# Redesigning a minibinder for a DUF3800 protein

The target was a DUF3800 domain-containing protein from Demequina.

Target sequence: MTMHLYSDESKVDGYRFAGALVAGEDVRRVRREALTWRVGSSHRFHTSHERPEARERALASLLRMAGTVEIAVVEHPKTHPEFLAREACVAAMATWAGGRGVTRWLLERDGPSERRDRQTIARLIRTGAVPRLHYGHAPGVAEPLLWVADLAAWMWTRGGEHREALAPLIVHHEVAADWELDAAA

Starting binder sequence: MDDYLRFLIPDSDDFLDAMETFAEITGMMKEFNEKKDEVRSYLEKGEYDKAMEIFKKMLDKVLN

Computed backbone of the complex, before any changes:
């Protein structure tokens, strides 16, 4: 069974990186469900920009996919520079994903981070810490599966009732340690 | 953009699914339907750069 991973971050009060894990055979079905989350003629669902009713509909939709969609959250304290926090989270997510048989990983494109993400993941694969996998970046409008990660990141970051509602889908939560790209030499 | 396009090859079904999804989201289904057979042909022949260029033009219309 091949697993696909879709990830996005939340930077509110710290750094959190959420991954939506879906079996390859379920990807199209989950993508079609996430497409229903858009309001009107919008090109994407973007949780922080949506009204409460749209958020609740997407949340209910996501909860109906428990068992099909699994969520991982990696977070890092806000006391670190953002790019180091992201590196730590990406490295932790890659390592966990390798253990779950992930073969394809799509990250939401964040122009400044793309090159550094590639360097982090490529090093982990080169050193044998993570099995070889296909990875890339896409703009959110191109892939509804990234909206699932966006919603999960938002729910986790919001805390309280939202984090509690997400809990049945959570299969992994980790506070990433400080990680340095050259530490494995 | 090239990173995403390279992520989608070499599988024709994955590539065309992504292209169709983008077209549905952005209202470009006419363009998708006009190009899908050409894109599939390029992918099956291993002419990945040509297939990627077609999808790139669609992406650029929205993202640029």
């Amino acid at each position: 069974m091949t697993m696909h991973l879709y990830s996005d971050e939340s930077k509110v009060d710290g750094y959190r990186f959420a991954g939506a894990l879906v079996a390859g055979e379920d990807v199209r079905r989950v993508r079609r469900e996430a497409l229903t989350w858009r309001v009107g003629s919008s090109h994407r669902f973007h949780t922080s920009h949506e009204r409460p009713e749209a958020r609740e509909r997407a949340l209910a939709s996501l909860l109906r996919m428990a068992g099909t969609v699994e969520i991982a959250v990696v977070e890092h304290p806000k006391t670190h520079p953002e790019f180091l926090a992201r590196e730590a989270c990406v490295a932790a997510m890659a390592t966990w994903a390798g253990g779950r048989g992930v073969t394809r990983w799509l990250l939401e494109r964040d122009g400044p981070s793309e090159r550094r993400d590639r360097q982090t993941i490529a090093r982990l694969i080169r050193t044998g810490a993570v099995p070889r996998l296909h990875y890339g970046h896409a703009p959110g409008v191109a892939e509804p599966l990234l909206w699932v990660a966006d919603l999960a990141a938002w729910m986790w970051t919001r805390g309280g009732e939202h984090r509690e509602a997400l809990a049945p889908l959570i299969v992994h939560h980790e506070v990433a340690a400080d990680w340095e790209l050259d530490a494995a030499a | 953009m090239d990173d995403y396009l390279r992520f989608l090859i070499p599988d024709s079904d994955d590539f065309l699914d992504a292209m169709e999804t983008f077209a549905e989201i952005t209202g470009m289904m006419k363009e998708f339907n006009e190009k899908k057979d050409e894109v599939r042909s390029y992918l099956e022949k291993g002419e990945y750069d040509k297939a990627m260029e077609i999808f790139k033009k669609m992406l650029d219309k929205v993202l640029n």

All structures and outcomes described here were predicted by a structural model and have not been verified by experiment.

## The first helix and its neighbors

The first mutant changed binder phenylalanine 7 to tryptophan. Phe7, in helix 1, had rested on the target strands carrying Arg104 to Leu106 and His134 to Gly136. According to the model, the swap likely enhanced binding, and this mutant became the running best. Trp7 kept those contacts, reached target Tyr6 and hydrogen-bonded to the backbones of Trp105 and His134. Its larger ring, with an NH that phenylalanine lacks, probably suited both the nonpolar and polar parts of this surface.

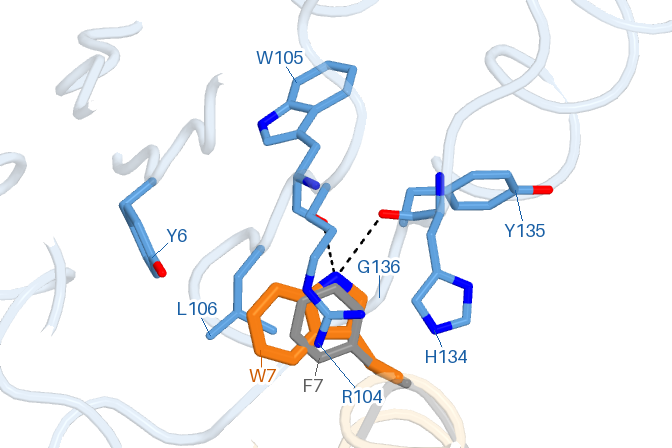
Binder phenylalanine 7 (gray) to tryptophan (orange), with target residues in blue, including Tyr6, Trp105 and His134. Throughout, dashed lines are the polar contacts of just the one model drawn; a bond that most other predictions lack is treated as absent in the text.

The next mutant combined tryptophan 7 to histidine with threonine 21 to aspartate. Trp7 had covered the strands, while Thr21, in helix 2, had touched target Arg31 and Pro144. With these swaps built in, the target was predicted to find the binder a far looser partner. Asp21 formed salt bridges with target Arg28, Arg31 and Arg32, but His7 lost Tyr6, His134 and Gly136, and binder Tyr4 left target Leu106 and Ala142. A poorer fit along helix 1 may have outweighed the new charge pairs.

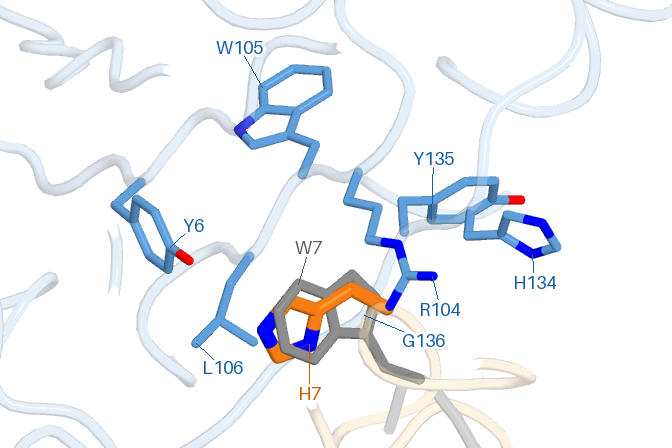
Binder tryptophan 7 to histidine, beside target Tyr6, Arg104 and His134.

Glutamate 24 to lysine was paired with leucine 63 to lysine. Glu24, in helix 2, had formed a salt bridge with target Arg32, and Leu63, in helix 4, had lain against target Pro139 and Val141. When assessed, the mutant was predicted to underperform the running best. Lys24 touched target Leu35 but put a positive charge beside Arg32, and Lys63 made no lasting contact. Repulsion and lost nonpolar packing were both plausible causes.

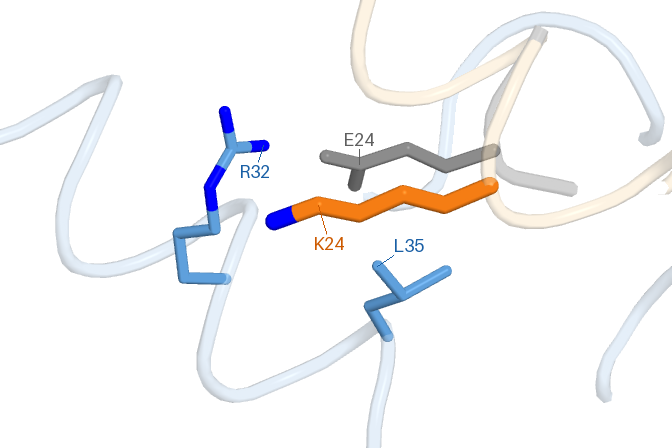
Binder glutamate 24 to lysine, with target Arg32 and Leu35.

Proline 10 to leucine, in helix 1, came with alanine 18 to glycine, in helix 2. Neither original residue had touched the target consistently. The model indicated that the pair likely strengthened binding, and both swaps were carried forward. Leu10 settled against target His134, Gly18 grazed Arg31, and binder Asp14 gained salt bridges with target Arg31 and Arg104. Removing a rigid proline and a methyl group may have let the helices seat better, though neither swap could be credited alone.

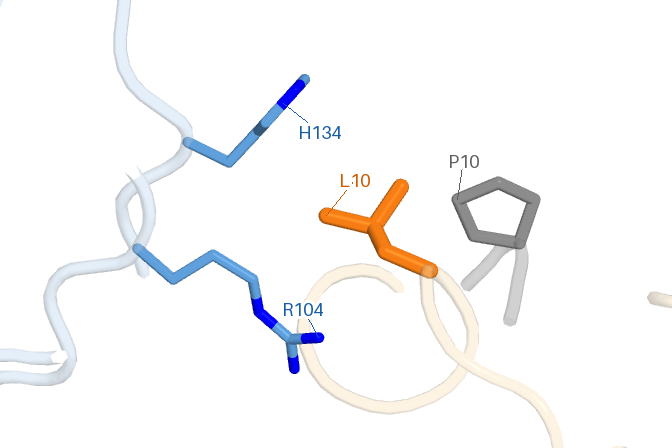
Binder proline 10 to leucine, near target Arg104 and His134.

Helix 1 then received leucine 8 to glutamate and leucine 10 to threonine. Leu8 had brushed target Arg31 and Arg104, and Leu10 had leaned on His134. The target was expected to find this mutant a much looser partner. The model could not place it reliably, so no contacts explained the result. Replacing two helix-favoring nonpolar residues may have unsettled the binder's own fold.

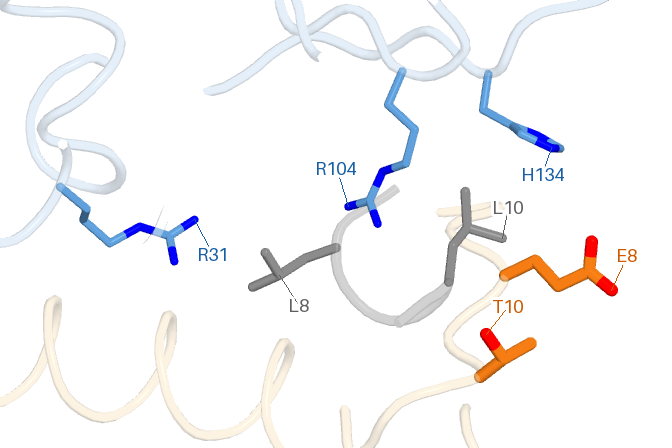
Binder leucine 8 to glutamate and leucine 10 to threonine, overlaid on the earlier design's pose near target Arg31, Arg104 and His134.

## Helix 2 and the start of helix 1

Phenylalanine 22 to tyrosine accompanied isoleucine 25 to phenylalanine. Phe22 had lightly contacted target Val141 and Ala142, whereas Ile25 had nestled among Leu35, Arg38, His43, Pro144 and Trp147. In the predictions, this binder fell short of the running best. Tyr22 only skimmed target Val141, and Phe25 lost His43, Pro144 and Trp147, suggesting that a broad, rigid ring fitted this pocket poorly.

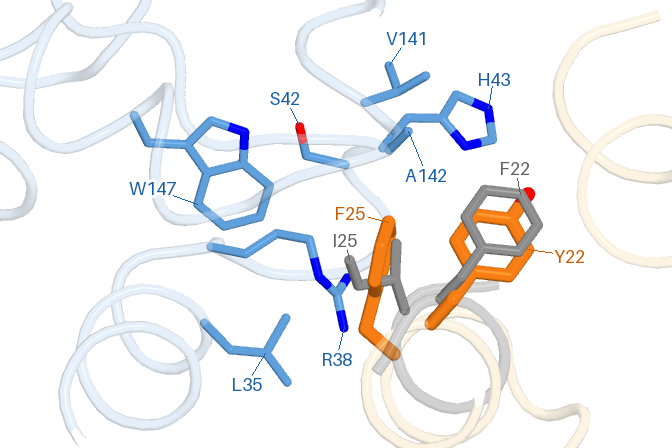
Binder isoleucine 25 to phenylalanine and phenylalanine 22 to tyrosine, among target Leu35, His43, Val141 and Trp147.

Another mutant joined aspartate 3 to glutamate with threonine 21 to lysine. Asp3 had paired with target Arg118, touched Gly136 and hydrogen-bonded to the backbone of His137, close to the like-charged Glu114. Thr21 had contacted target Arg31, Leu35 and Pro144 and hydrogen-bonded to Arg32. By the model's account, the swaps likely diminished binding greatly. No dependable arrangement of the complex emerged. Lysine may have been repelled by the arginines, and the longer glutamate may have strained the contacts at position 3.

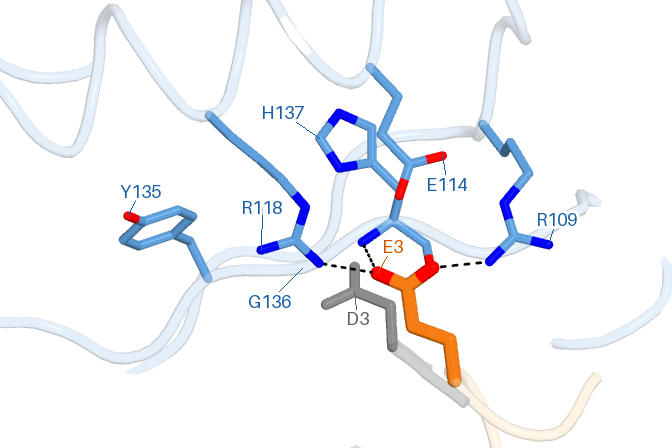
Binder aspartate 3 to glutamate, near target Glu114, Arg118 and His137.

## The strand surface around target Arg104

Tryptophan 7 to phenylalanine was combined with leucine 10 to serine. Both outgoing residues had touched target His134, with Trp7 also spanning the adjacent strand surface. The target was predicted to find this binder a looser partner. Ser10 kept His134 and hydrogen-bonded to target Arg104, but Phe7 lost His134 to Gly136 along with tryptophan's side-chain hydrogen bonds. This agreed with the earlier preference for the larger ring.

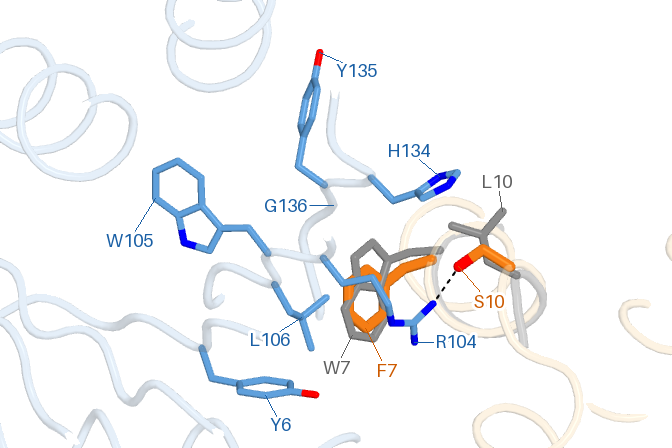
Binder tryptophan 7 to phenylalanine and leucine 10 to serine, with target Arg104, Trp105 and His134.

Tryptophan 7 to phenylalanine appeared again, now with tyrosine 4 to phenylalanine. One turn from the strand-bound Trp7, Tyr4 had touched target Leu106, Ala138 and Ala142 and hydrogen-bonded to the Ala142 backbone. As modelled, the mutant trailed the running best by a wide margin. Phe4 retained the packing and reached target Glu143 but lost the hydrogen bond, while Phe7 again left His134 to Gly136. The steeper fall suggested that the tyrosine hydroxyl mattered, although its removal was never tested alone.

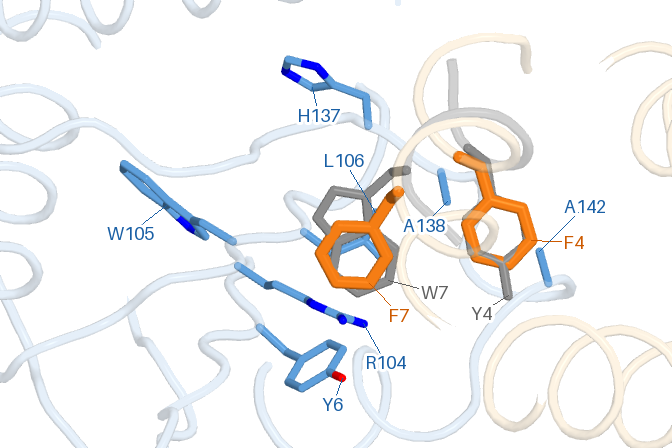
Binder tryptophan 7 and tyrosine 4, each to phenylalanine, near target Trp105, Leu106 and Ala142.

Aspartate 11 to isoleucine altered the loop after helix 1, where Asp11 had only grazed target Arg104. From what the model said, the swap likely weakened binding severely. The mutant's position on the target was uncertain, and so slight a contact hardly explained the loss. Aspartate often stabilizes turns and helix starts, so it may have supported the binder's shape.

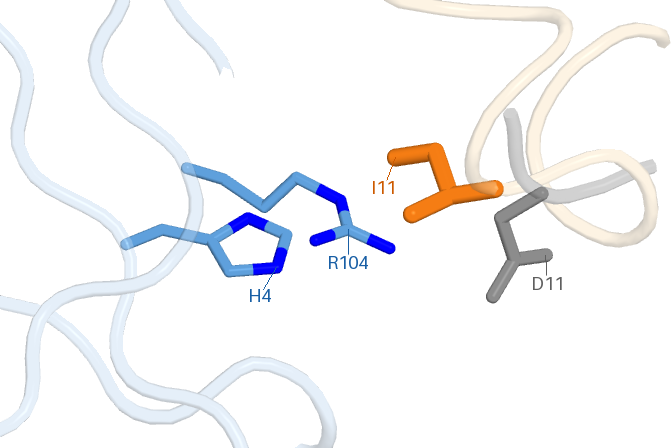
Binder aspartate 11 to isoleucine, with target His4 and Arg104.

Tryptophan 7 to leucine came with aspartate 17 to serine. Trp7 had stretched across the target strands, and Asp17, in helix 2, had formed salt bridges with target Arg28 and Arg31. With both swaps, the target was expected to hold the binder more loosely. Leu7 lost target Tyr6, Trp105 and Gly136, while Ser17 still touched Arg28 but offered only a hydrogen bond to Arg31. Reduced strand coverage and lost charge pairing could each have contributed.

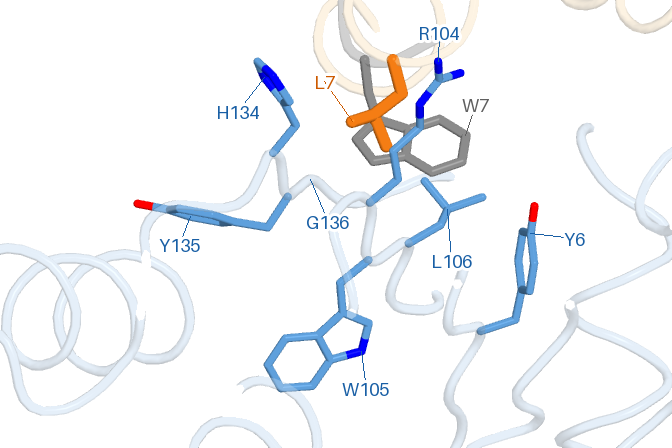
Binder tryptophan 7 to leucine, beside target Leu106, His134 and Tyr135.

## The arginine-rich helix and the interface rim

Aspartate 17 to tyrosine was a single swap at the same position facing target Arg28 and Arg31. On assessment, the binder was predicted to perform far below the running best. Tyr17 lay against both arginines without salt bridges, and binder Asp14 also lost its bridge to target Arg31. This positive patch appeared to need an opposing charge more than added bulk.

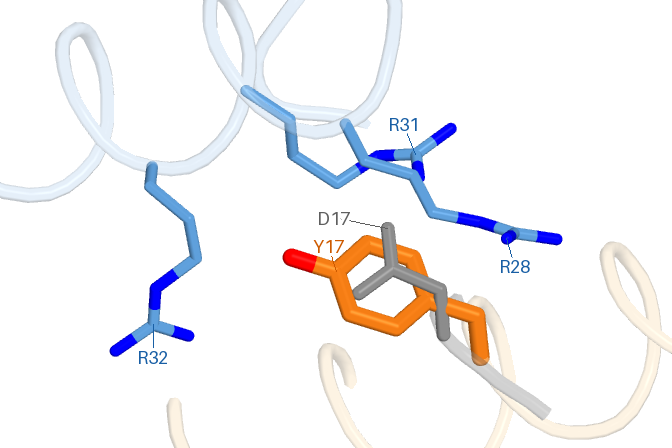
Binder aspartate 17 to tyrosine, with target Arg28, Arg31 and Arg32.

Leucine 10 to valine shortened the side chain that had rested on target His134. The model suggested that the swap likely had little effect on binding, and Leu10 was retained. Val10 kept His134 and also touched target Arg104, so a smaller nonpolar group seemed sufficient here.

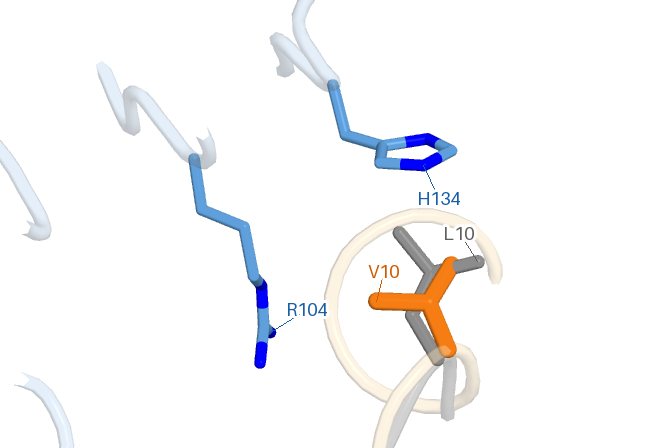
Binder leucine 10 to valine, with target Arg104 and His134.

Methionine 1 to serine was paired with methionine 58 to phenylalanine. Met1, at the binder's amino terminus, had touched target Pro139, while Met58, in helix 4, had made no regular target contact. The target was predicted to find this mutant a tighter partner, and it became the running best. Ser1 merely brushed target Arg109 and Phe58 stayed outside the interface, so the contacts did not explain the gain.

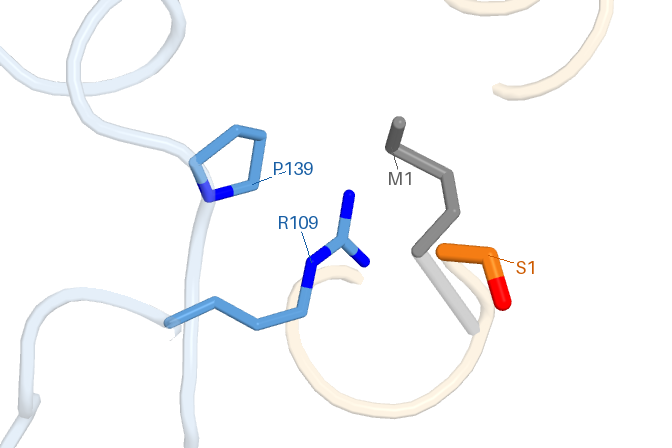
Binder methionine 1 to serine, near target Arg109 and Pro139.

Leucine 10 to arginine accompanied glutamate 24 to leucine. Leu10 had contacted target His134, and Glu24 had paired with Arg32 and touched Leu35. In the model, this binder performed much like the running best, and neither swap was kept. Arg10 hydrogen-bonded to target His134 but approached the like-charged Arg132, while Leu24 lay against Arg32 and Leu35 without a salt bridge. Gains and losses may have cancelled, or both positions may simply have been tolerant.

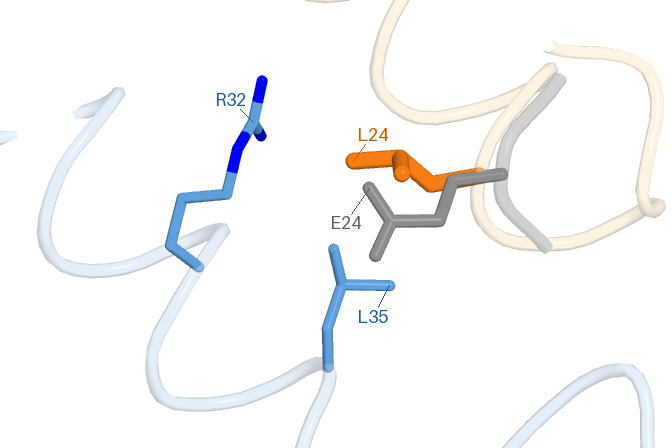
Binder glutamate 24 to leucine, beside target Arg32 and Leu35.

## The pocket around target His43

Isoleucine 25 to glutamine came with threonine 26 to valine, both in helix 2. Ile25 had sat among target Leu35, His43, Pro144 and Trp147, and Thr26 had scarcely reached His43. According to the model, the pair likely enhanced binding, and both swaps entered the running best. Gln25 rested against target Leu35, Arg38 and Trp147 and hydrogen-bonded to the backbones of His43 and Val141. Binder Val26 and Val62 both settled against target His43. Satisfied backbone groups and closer packing probably helped, but the two swaps were not separated.

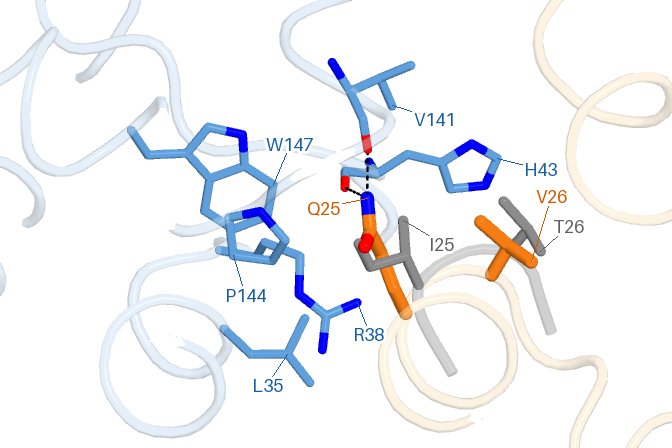
Binder isoleucine 25 to glutamine and threonine 26 to valine, among target Leu35, His43, Val141 and Trp147.

Aspartate 17 to threonine was combined with glutamine 25 to methionine. Asp17 had by then paired with target Arg28, Arg31 and Arg32, and Gln25 had bonded to the backbone lining the pocket. The target was expected to find this mutant a far looser partner. Thr17 touched Arg28 without any salt bridge, and Met25 occupied the pocket without glutamine's side-chain hydrogen bonds. Both losses may have mattered, and the first echoed the earlier swaps at position 17.

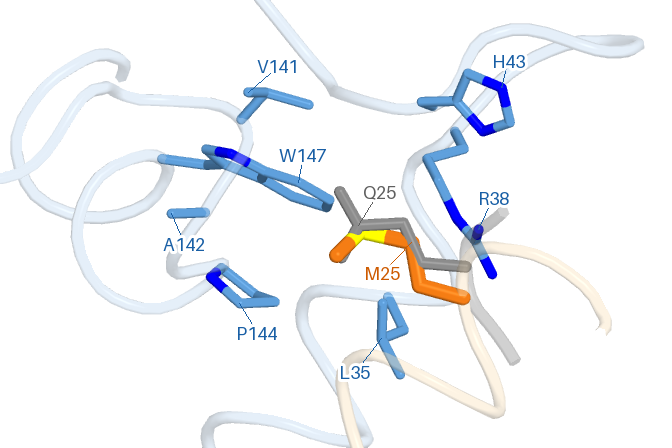
Binder glutamine 25 to methionine, with target Leu35, Arg38, His43 and Trp147.

## The whole interface

The best design overall carried Ser1, Trp7, Leu10, Gly18, Gln25, Val26 and Phe58. It was predicted to far outperform the starting binder, and its interface was modelled with confidence.

Final binder sequence: SDDYLRWLILDSDDFLDGMETFAEQVGMMKEFNEKKDEVRSYLEKGEYDKAMEIFKKFLDKVLN

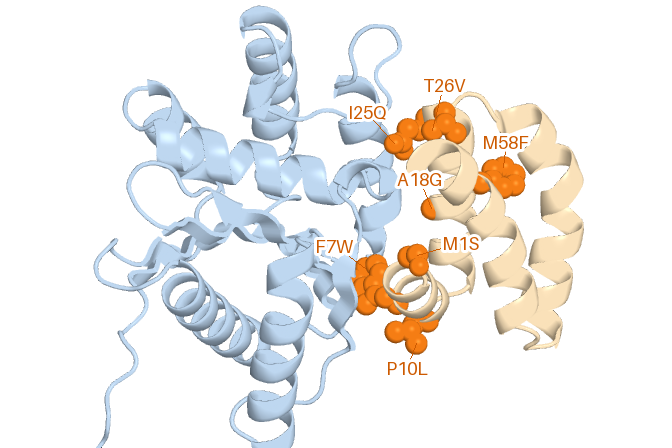
The final complex, with the target pale blue, the binder pale orange and side chains that differ from the start as orange spheres.

On the target's strands and adjoining surface, the predictions favored binder aromatics that also formed hydrogen bonds: tryptophan at position 7 and, less certainly, tyrosine at 4. Opposite target Arg28, Arg31 and Arg32, they favored an acidic binder face, above all Asp17, supported by Asp14, Glu20 and Glu24. At the pocket around target His43, they favored binder Gln25 together with Val26. Binder position 10 accepted leucine or valine about equally.

The predictions argued against shrinking Trp7, neutralizing Asp17 or placing isoleucine at loop position 11. On the weaker evidence of paired swaps, they also disfavored lysine at binder positions 21, 24 or 63, phenylalanine at 25, and polar replacements of Leu8 and Leu10 together.